Designing a Binder for a Zn-Ribbon Domain-Containing OB-Fold Protein

The target is a Zn-ribbon domain-containing OB-fold protein from Burkholderiaceae.

Target sequence: MNLVVFRCGQCDTVVFPARYFCPHCGVADWEAQVVEAGTIEETTAVRHRVGAQHGEAVHLATVRTTAGPRVIARLDKPMHAGDTLWLELDDAMRVLGHAARQSVPDPQIR
Starting binder sequence: DEERELRLALAEALAELEEKYPDDYREFIDQFEQSGDLDVGLYFIFVVYRKYGNSPDFSEELKKSIEEIAEKYGIDLDEN

Predicted structure:
Amino acid sequence: MNLVVFRCGQCDTVVFPARYFCPHCGVADWEAQVVEAGTIEETTAVRHRVGAQHGEAVHLATVRTTAGPRVIARLDKPMHAGDTLWLELDDAMRVLGHAARQSVPDPQIR
Amino acid sequence: DEERELRLALAEALAELEEKYPDDYREFIDQFEQSGDLDVGLYFIFVVYRKYGNSPDFSEELKKSIEEIAEKYGIDLDEN
């Protein structure tokens, strides 16, 4: 599903995830905005020594979205700082980053 | 269990991060809490460790706690 960030209607501060009050001006007046892309600022791998994910790395990155806020995204493959990527949310509300633009999701997921 | 133990260790580290580095903490804590994704939590403490770990102000207790989490759960803190 689409990654959505939230712009304050009073002061245009943009946040992710949603907050009740704007952290800049204190107003609760939000406009949702779809963001599709961002740029990696840093990245690292998390490896689990035990459990179902043993031996596989999960790659995560700090991503500056085109709308301004930074998010932590799970990458579908290893990437580098400065790379651009496409962003979405999964059904567990995790931010996913893809090296290639994703197809239109299955209607059951959307 | 292992997941419960990890969550408790992360909670301790995050409490110290809130005290010492409140701006960094506030930037990402809501994303971690919204998803409950432990890998986001682990990534966040790694980012703080990488950013501040060699600072003279960085708590030796926090540094040791982060390093113990990384060793126990197999996270490579020195990866570029």

Everything here, structures and binding outcomes alike, is predicted in silico from a model's scoring of the interface; nothing has been measured.

1. Q: The parent is the starting design. Its Asp39, on helix 3, forms a salt bridge with the target's Arg74, hydrogen-bonds to His48 and rests against Leu60. Could Asp39 to Leu give the binder a tighter hold on the target?
A: No, the predicted hold stays similar, and the parent is unchanged. Leu39 gives up the polar contacts but lies against the target's Val58, Leu60 and Arg74. Greasy contact probably makes up for the lost charge pairing.

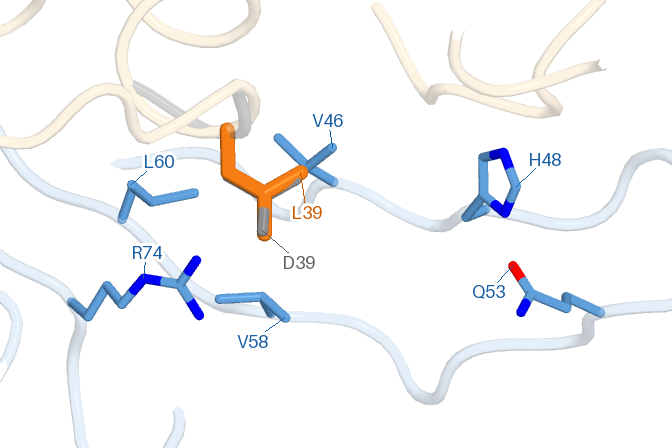
Close-up of Asp39 to Leu, with the old side chain gray, the new one orange and the target's residues, including Val58, Leu60 and Arg74, blue. Only one of the repeated predictions is pictured each time, with dashes for its possible hydrogen bonds; the text goes by what most predictions agree on, which may be fewer bonds.

2. Q: Glu27, on helix 2, forms a salt bridge with the target's Arg70. Tyr73, on helix 4, only grazes Arg47, His48 and Arg49. What verdict would you give Glu27 to Gly plus Tyr73 to Gln for binding the target?
A: Neutral; predicted binding is flat, and the parent stays. Gly27 has no side chain to pair with Arg70 and just brushes Phe16 and Pro17. Gln73 lies against His48 and hydrogen-bonds to the backbone of Arg49. That gain may offset the lost salt bridge, though the two mutations are not tested apart.

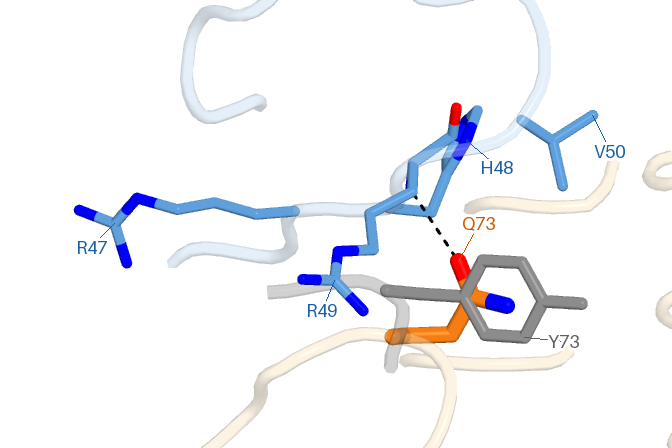
Close-up of Tyr73 to Gln, with the target's Arg47, His48, Arg49 and Val50.

3. Q: Tyr43, on helix 3, lies against the target's Thr44, Leu60, Ala61 and Ile72. It also hydrogen-bonds to Thr62 and to the backbones of Glu42 and Thr62. Pick the right word for the Tyr43 to His variant's binding: stronger or weaker?
A: Stronger, by prediction, so His43 joins the parent. The new side chain keeps the contacts with Leu60, Ala61 and Ile72, adds Glu42 and Thr43, and hydrogen-bonds to both Thr44 and Thr62. A smaller, polar aromatic ring likely suits this mix of threonines and greasy residues.

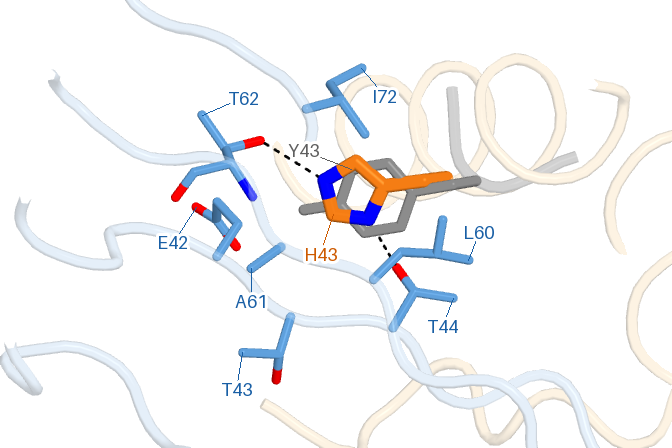
Close-up of Tyr43 to His, with the target's Glu42, Thr43, Thr44, Leu60, Ala61, Thr62 and Ile72.

4. Q: Phe28, on helix 2, lies against the target's Arg70, Val71 and Ile72. Could Phe28 to Leu give the binder a tighter hold on the target?
A: No, a looser hold is predicted, and Phe28 stays. Leu28 still meets Arg70 and Ile72 but loses Val71. Elsewhere, Leu6 loses Arg49, and Gly74 loses its backbone hydrogen bond to His48. The likely reason is that leucine is smaller and lacks the aromatic ring, so it covers less of this strand.

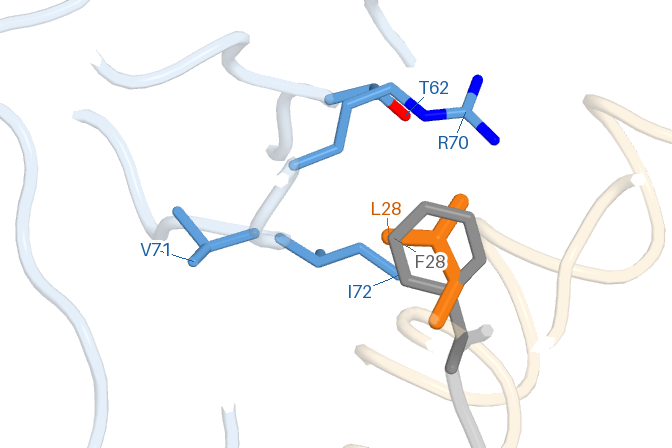
Close-up of Phe28 to Leu, with the target's Thr62, Arg70, Val71 and Ile72.

5. Q: Leu6, on helix 1, rests against the target's Arg49, and Ile75, in a loop near the end of the chain, rests against Val46. What verdict would you give Leu6 to Pro plus Ile75 to Gln for binding the target?
A: Unfavourable; predicted binding goes down, and the parent stays. Pro6 makes no lasting contact, and Gln75 merely grazes Ala45. Polar glutamine is probably a poor substitute for isoleucine beside a valine, but the drop cannot be assigned to either mutation alone.

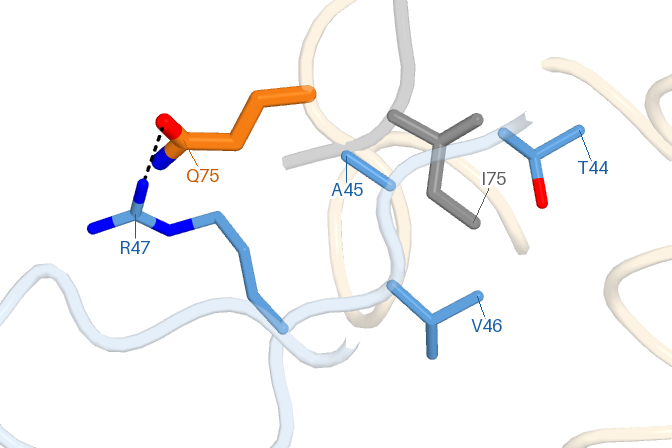
Close-up of Ile75 to Gln, with the target's Thr44, Ala45, Val46 and Arg47.

6. Q: Leu38, at the start of helix 3, rests against the target's Arg49. Glu79, in the tail loop, forms a salt bridge with Arg47. Pick the right word for the binding of the variant with Leu38 to Phe and Glu79 to Gln: stronger or weaker?
A: Weaker, by prediction, so neither mutation is kept. Phe38 loses touch with the target, while Gln79, now uncharged, hydrogen-bonds to the backbone of Thr43. The bulkier side chain at 38 may fit less well, but the pair leaves the cause open.

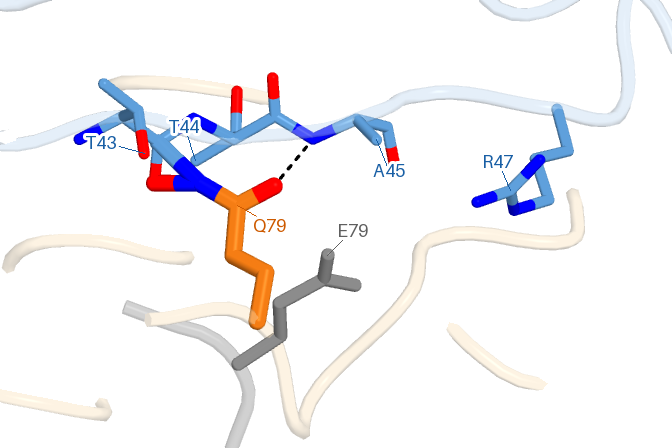
Close-up of Glu79 to Gln, with the target's Thr43, Thr44, Ala45 and Arg47.

7. Q: Leu6 again starts against the target's Arg49, and Glu79 in its salt bridge with Arg47. Could Leu6 to Met plus Glu79 to Asp give the binder a tighter hold on the target?
A: No, the predicted hold stays similar, and the parent is unchanged. Met6 makes no lasting contact, and Asp79 only skims Thr43. Aspartate keeps the charge but is shorter, which may be why the salt bridge goes. New contacts to His48 from Asp39 and Tyr73 may balance the losses.

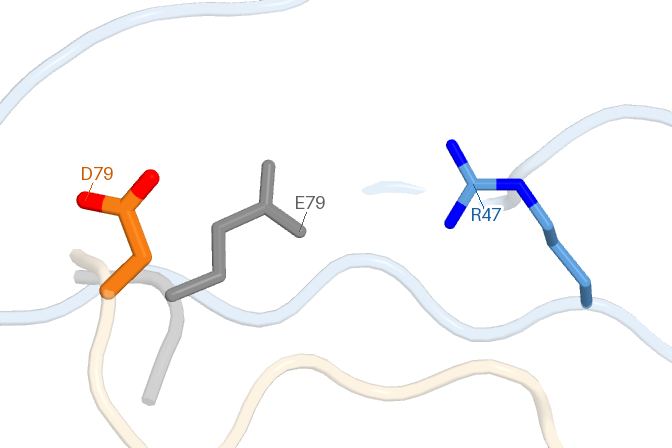
Close-up of Glu79 to Asp, with the target's Arg47.

8. Q: In the current parent, Asp39 forms salt bridges with the target's Arg49 and Arg74 and rests against Arg49 and Leu60. Phe46, also on helix 3, has no lasting contact. What verdict would you give Asp39 to Leu plus Phe46 to His for binding the target?
A: Favourable; predicted binding goes up, and both mutations join the parent. Leu39 lies against Val58, Leu60 and Arg74. His46 rests against Thr44 and hydrogen-bonds to it and to the backbone of Thr43. Asp39 to Leu alone is flat in the starting design, so the polar ring of His46 may well matter, but that earlier test has Tyr43 and does not settle the point.

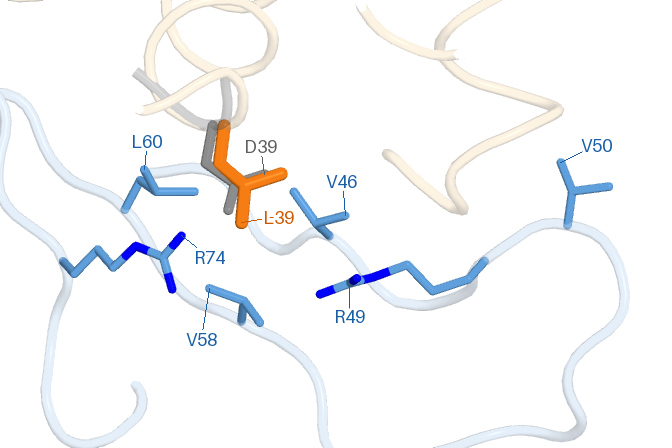
Close-up of Asp39 to Leu in this mutant, with the target's Val46, Arg49, Val50, Val58, Leu60 and Arg74.

9. Q: Leu39 now lies against the target's Val58, Leu60 and Arg74. Pick the right word for the Leu39 to Met variant's binding: stronger or weaker?
A: Neither; about equal, by prediction, and Leu39 stays. Met39 keeps all three contacts and adds Val46. Both side chains are nonpolar and of similar size, which probably explains the small difference.

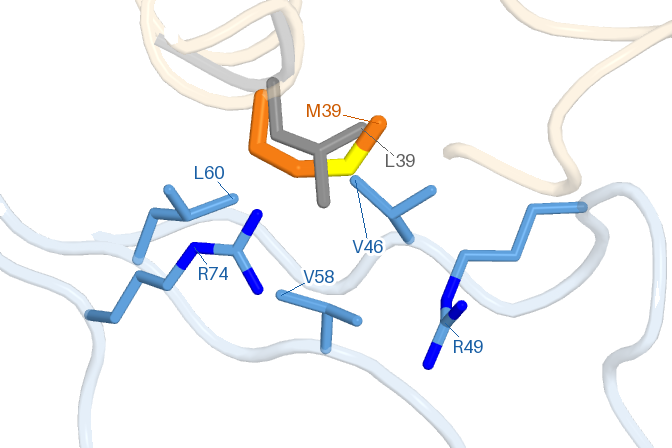
Close-up of Leu39 to Met, with the target's Val46, Arg49, Val58, Leu60 and Arg74.

10. Q: Gln31, on helix 2, lies against the target's Phe16 and Val71 and hydrogen-bonds to the backbones of Arg70 and Ile72. Leu39 sits as before. Could Gln31 to Ala plus Leu39 to Phe give the binder a tighter hold on the target?
A: No, the predicted hold stays similar, and the parent is unchanged. Ala31 cannot make the side-chain hydrogen bonds and touches only Ile72. Phe39 keeps leucine's contacts and adds Val46 and Arg49. The larger ring's extra reach may pay for what alanine gives up.

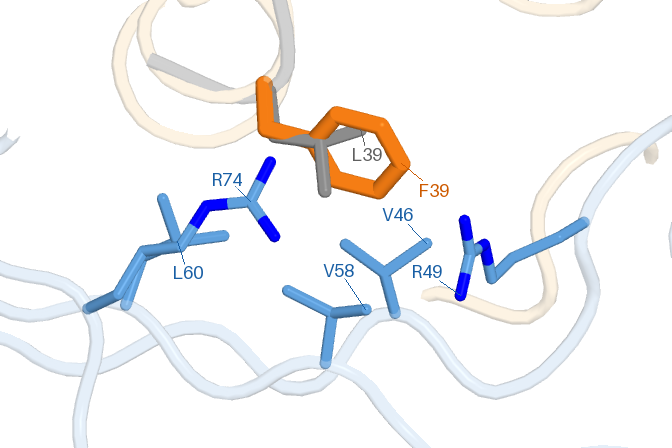
Close-up of Leu39 to Phe, with the target's Val46, Arg49, Val58, Leu60 and Arg74.

11. Q: Glu5, on helix 1, has no lasting contact with the target. What verdict would you give Glu5 to Arg for binding the target?
A: Neutral; predicted binding is flat, and Glu5 stays. Arg5 makes no lasting contact either, despite its reversed charge. Small shifts appear on helix 2, where Gln34 loses its hydrogen bond to the backbone of Met93 and Phe28 gains Ile72. A side chain away from the interface probably has little direct say.

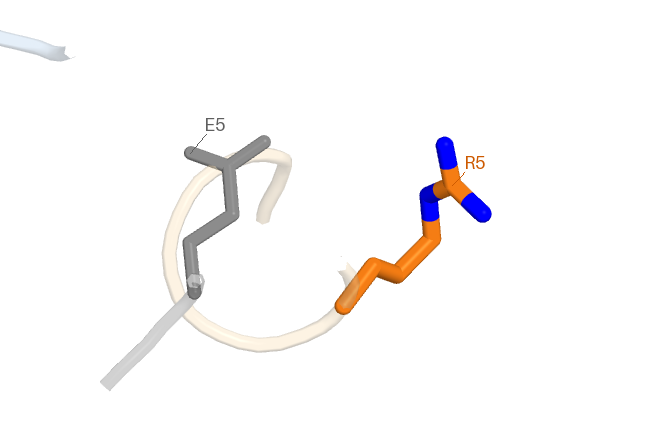
Close-up of Glu5 to Arg, the old binder laid onto the new pose, with no target residue close enough to be drawn.

12. Q: Asp37, in the loop before helix 3, forms a salt bridge with the target's Arg74 and rests against Arg94. Pick the right word for the Asp37 to Phe variant's binding: stronger or weaker?
A: Neither; about equal, by prediction, and Asp37 stays. Phe37 makes no lasting contact, so the salt bridge is lost without a local replacement. Tyr73 does gain Val46, and Gln31 gains Ile72, but the contacts do not clearly explain why the loss costs so little.

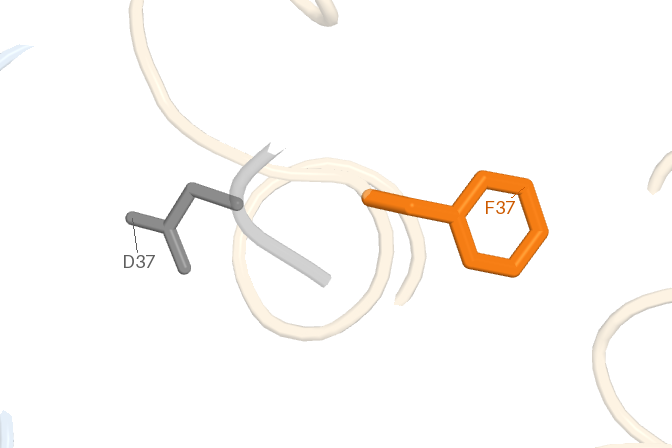
Close-up of Asp37 to Phe, the old binder laid onto the new pose, with no target residue close enough to be drawn.

13. Q: Gln31 has the contacts described above. Gln34, one turn further along helix 2, lies against the target's Phe16 and Pro17 and hydrogen-bonds to the backbone of Met93. Could Gln31 to Ala plus Gln34 to Leu give the binder a tighter hold on the target?
A: No, a looser hold is predicted, and both glutamines stay. Ala31 touches only Ile72, and Leu34 only Phe16. Losing both glutamines' hydrogen bonds at once is a plausible cost, since neither nonpolar side chain can replace them, but the test does not separate the two.

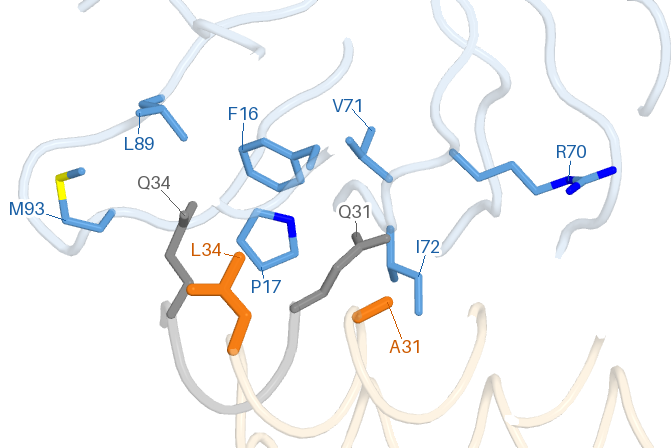
Close-up of Gln31 to Ala and Gln34 to Leu, with the target's Phe16, Pro17, Arg70, Val71, Ile72, Leu89 and Met93.

14. Q: Asp30, on helix 2, rests against the target's Pro17, and Gln34 has the contacts just described. What verdict would you give Asp30 to Pro plus Gln34 to Ala for binding the target?
A: Favourable; predicted binding goes up, and both mutations join the parent. Pro30 and Ala34 both rest against Pro17. The hydrogen bond to Met93 goes, but Phe28 regains Arg70 and Ile72, and Arg26 makes a backbone hydrogen bond to Arg19. Compact nonpolar side chains probably suit the proline, though the pair shares the credit.

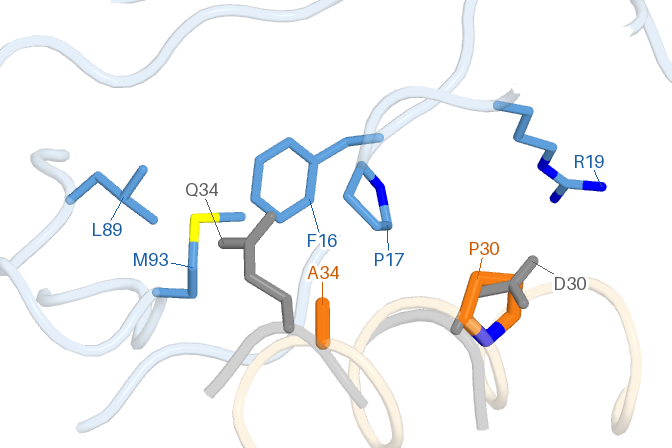
Close-up of Asp30 to Pro and Gln34 to Ala, with the target's Phe16, Pro17, Arg19, Leu89 and Met93.

15. Q: In the tail, Glu79 forms a salt bridge with the target's Arg47. Asn80 rests against Glu42 and hydrogen-bonds to it and to the backbone of Thr43. Pick the right word for the binding of the variant with Glu79 to Ser and Asn80 to Gln: stronger or weaker?
A: Neither; about equal, by prediction, and the parent stays. Ser79 makes no lasting contact, and Gln80 just grazes Thr43. The lost contacts alone would suggest a drop, so they do not explain the result; perhaps the tail contributes little.

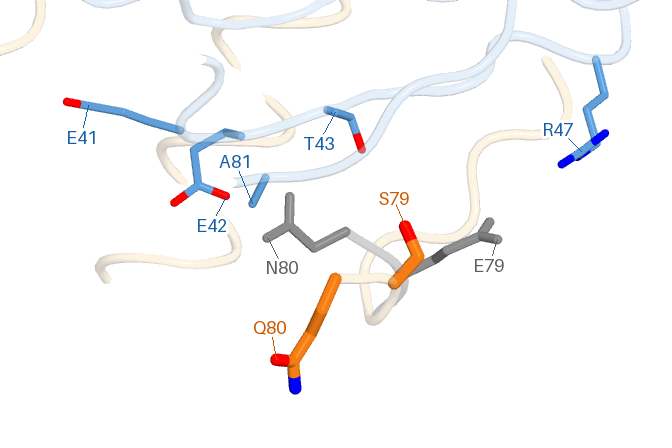
Close-up of Glu79 to Ser and Asn80 to Gln, with the target's Glu41, Glu42, Thr43, Arg47 and Ala81.

16. Q: Glu27 forms its salt bridge with the target's Arg70, and Ser35, at the end of helix 2, rests against Met93 and Arg94. Could Glu27 to Tyr plus Ser35 to Val give the binder a tighter hold on the target?
A: No, a far looser hold is predicted, and neither mutation is kept. Tyr27 rests against Arg70 and hydrogen-bonds to its backbone, while Val35 keeps only Arg94. Phe28 loses Arg70, and Leu39 loses Arg74. These changes seem too modest to explain so large a drop, and the pair hides which mutation matters more.

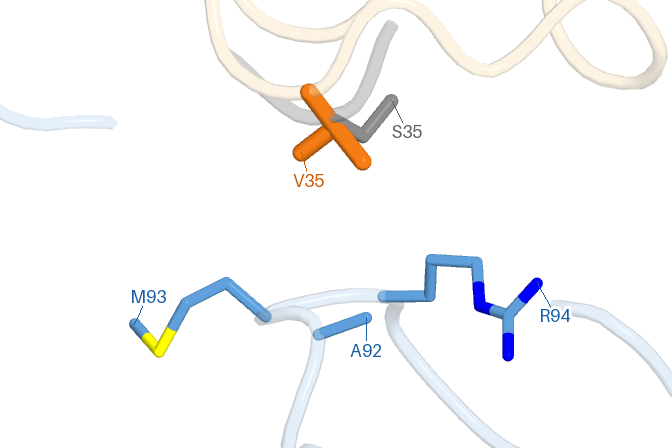
Close-up of Ser35 to Val, with the target's Ala92, Met93 and Arg94.

The best design overall is the parent left standing: the start plus Tyr43 to His, Asp39 to Leu, Phe46 to His, Asp30 to Pro and Gln34 to Ala. It is predicted to bind far better than the start.

Final binder sequence: DEERELRLALAEALAELEEKYPDDYREFIPQFEASGDLLVGLHFIHVVYRKYGNSPDFSEELKKSIEEIAEKYGIDLDEN

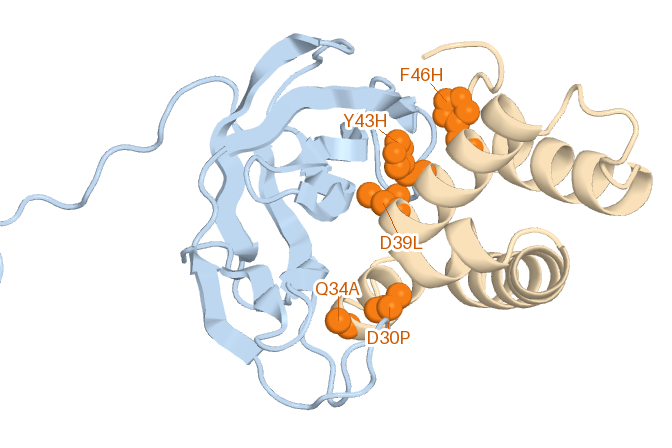
The whole final complex, target pale blue and binder pale orange, with the side chains that differ from the start as orange spheres.

What does this target want from a binder? The predictions favor a helix 3 that sets polar rings among the target's threonines. His43 has the clearest support, as it is tested alone; His46 looks helpful beside Thr44 but arrives together with Leu39. Position 39 faces Val58, Leu60 and Arg74 and accepts leucine, methionine or phenylalanine about equally.

On helix 2, the predictions favor an aromatic Phe28 over leucine beside Arg70 and Ile72. Near Pro17, they favor compact, nonpolar residues at 30 and 34, a gain seen only for the pair. Gln31 is best kept: alanine there is flat alongside Phe39 and worse alongside Leu34. Glu27 pairs with Arg70, yet glycine is tolerated when Gln73 comes with it, so the salt bridge may not be essential. Tyrosine at 27 together with valine at 35 is the combination to avoid most.

Near the ends of the chain, keeping Leu6 and a greasy Ile75 is the cautious choice, since proline and glutamine there do worse together. Leu38 also looks safer than phenylalanine, though that test includes a change at 79. Positions 5 and 37 tolerate the single mutations tried, and the tail at 79 and 80 tolerates the paired change to serine and glutamine. A visible salt bridge, then, is not always one that the predicted binding depends on.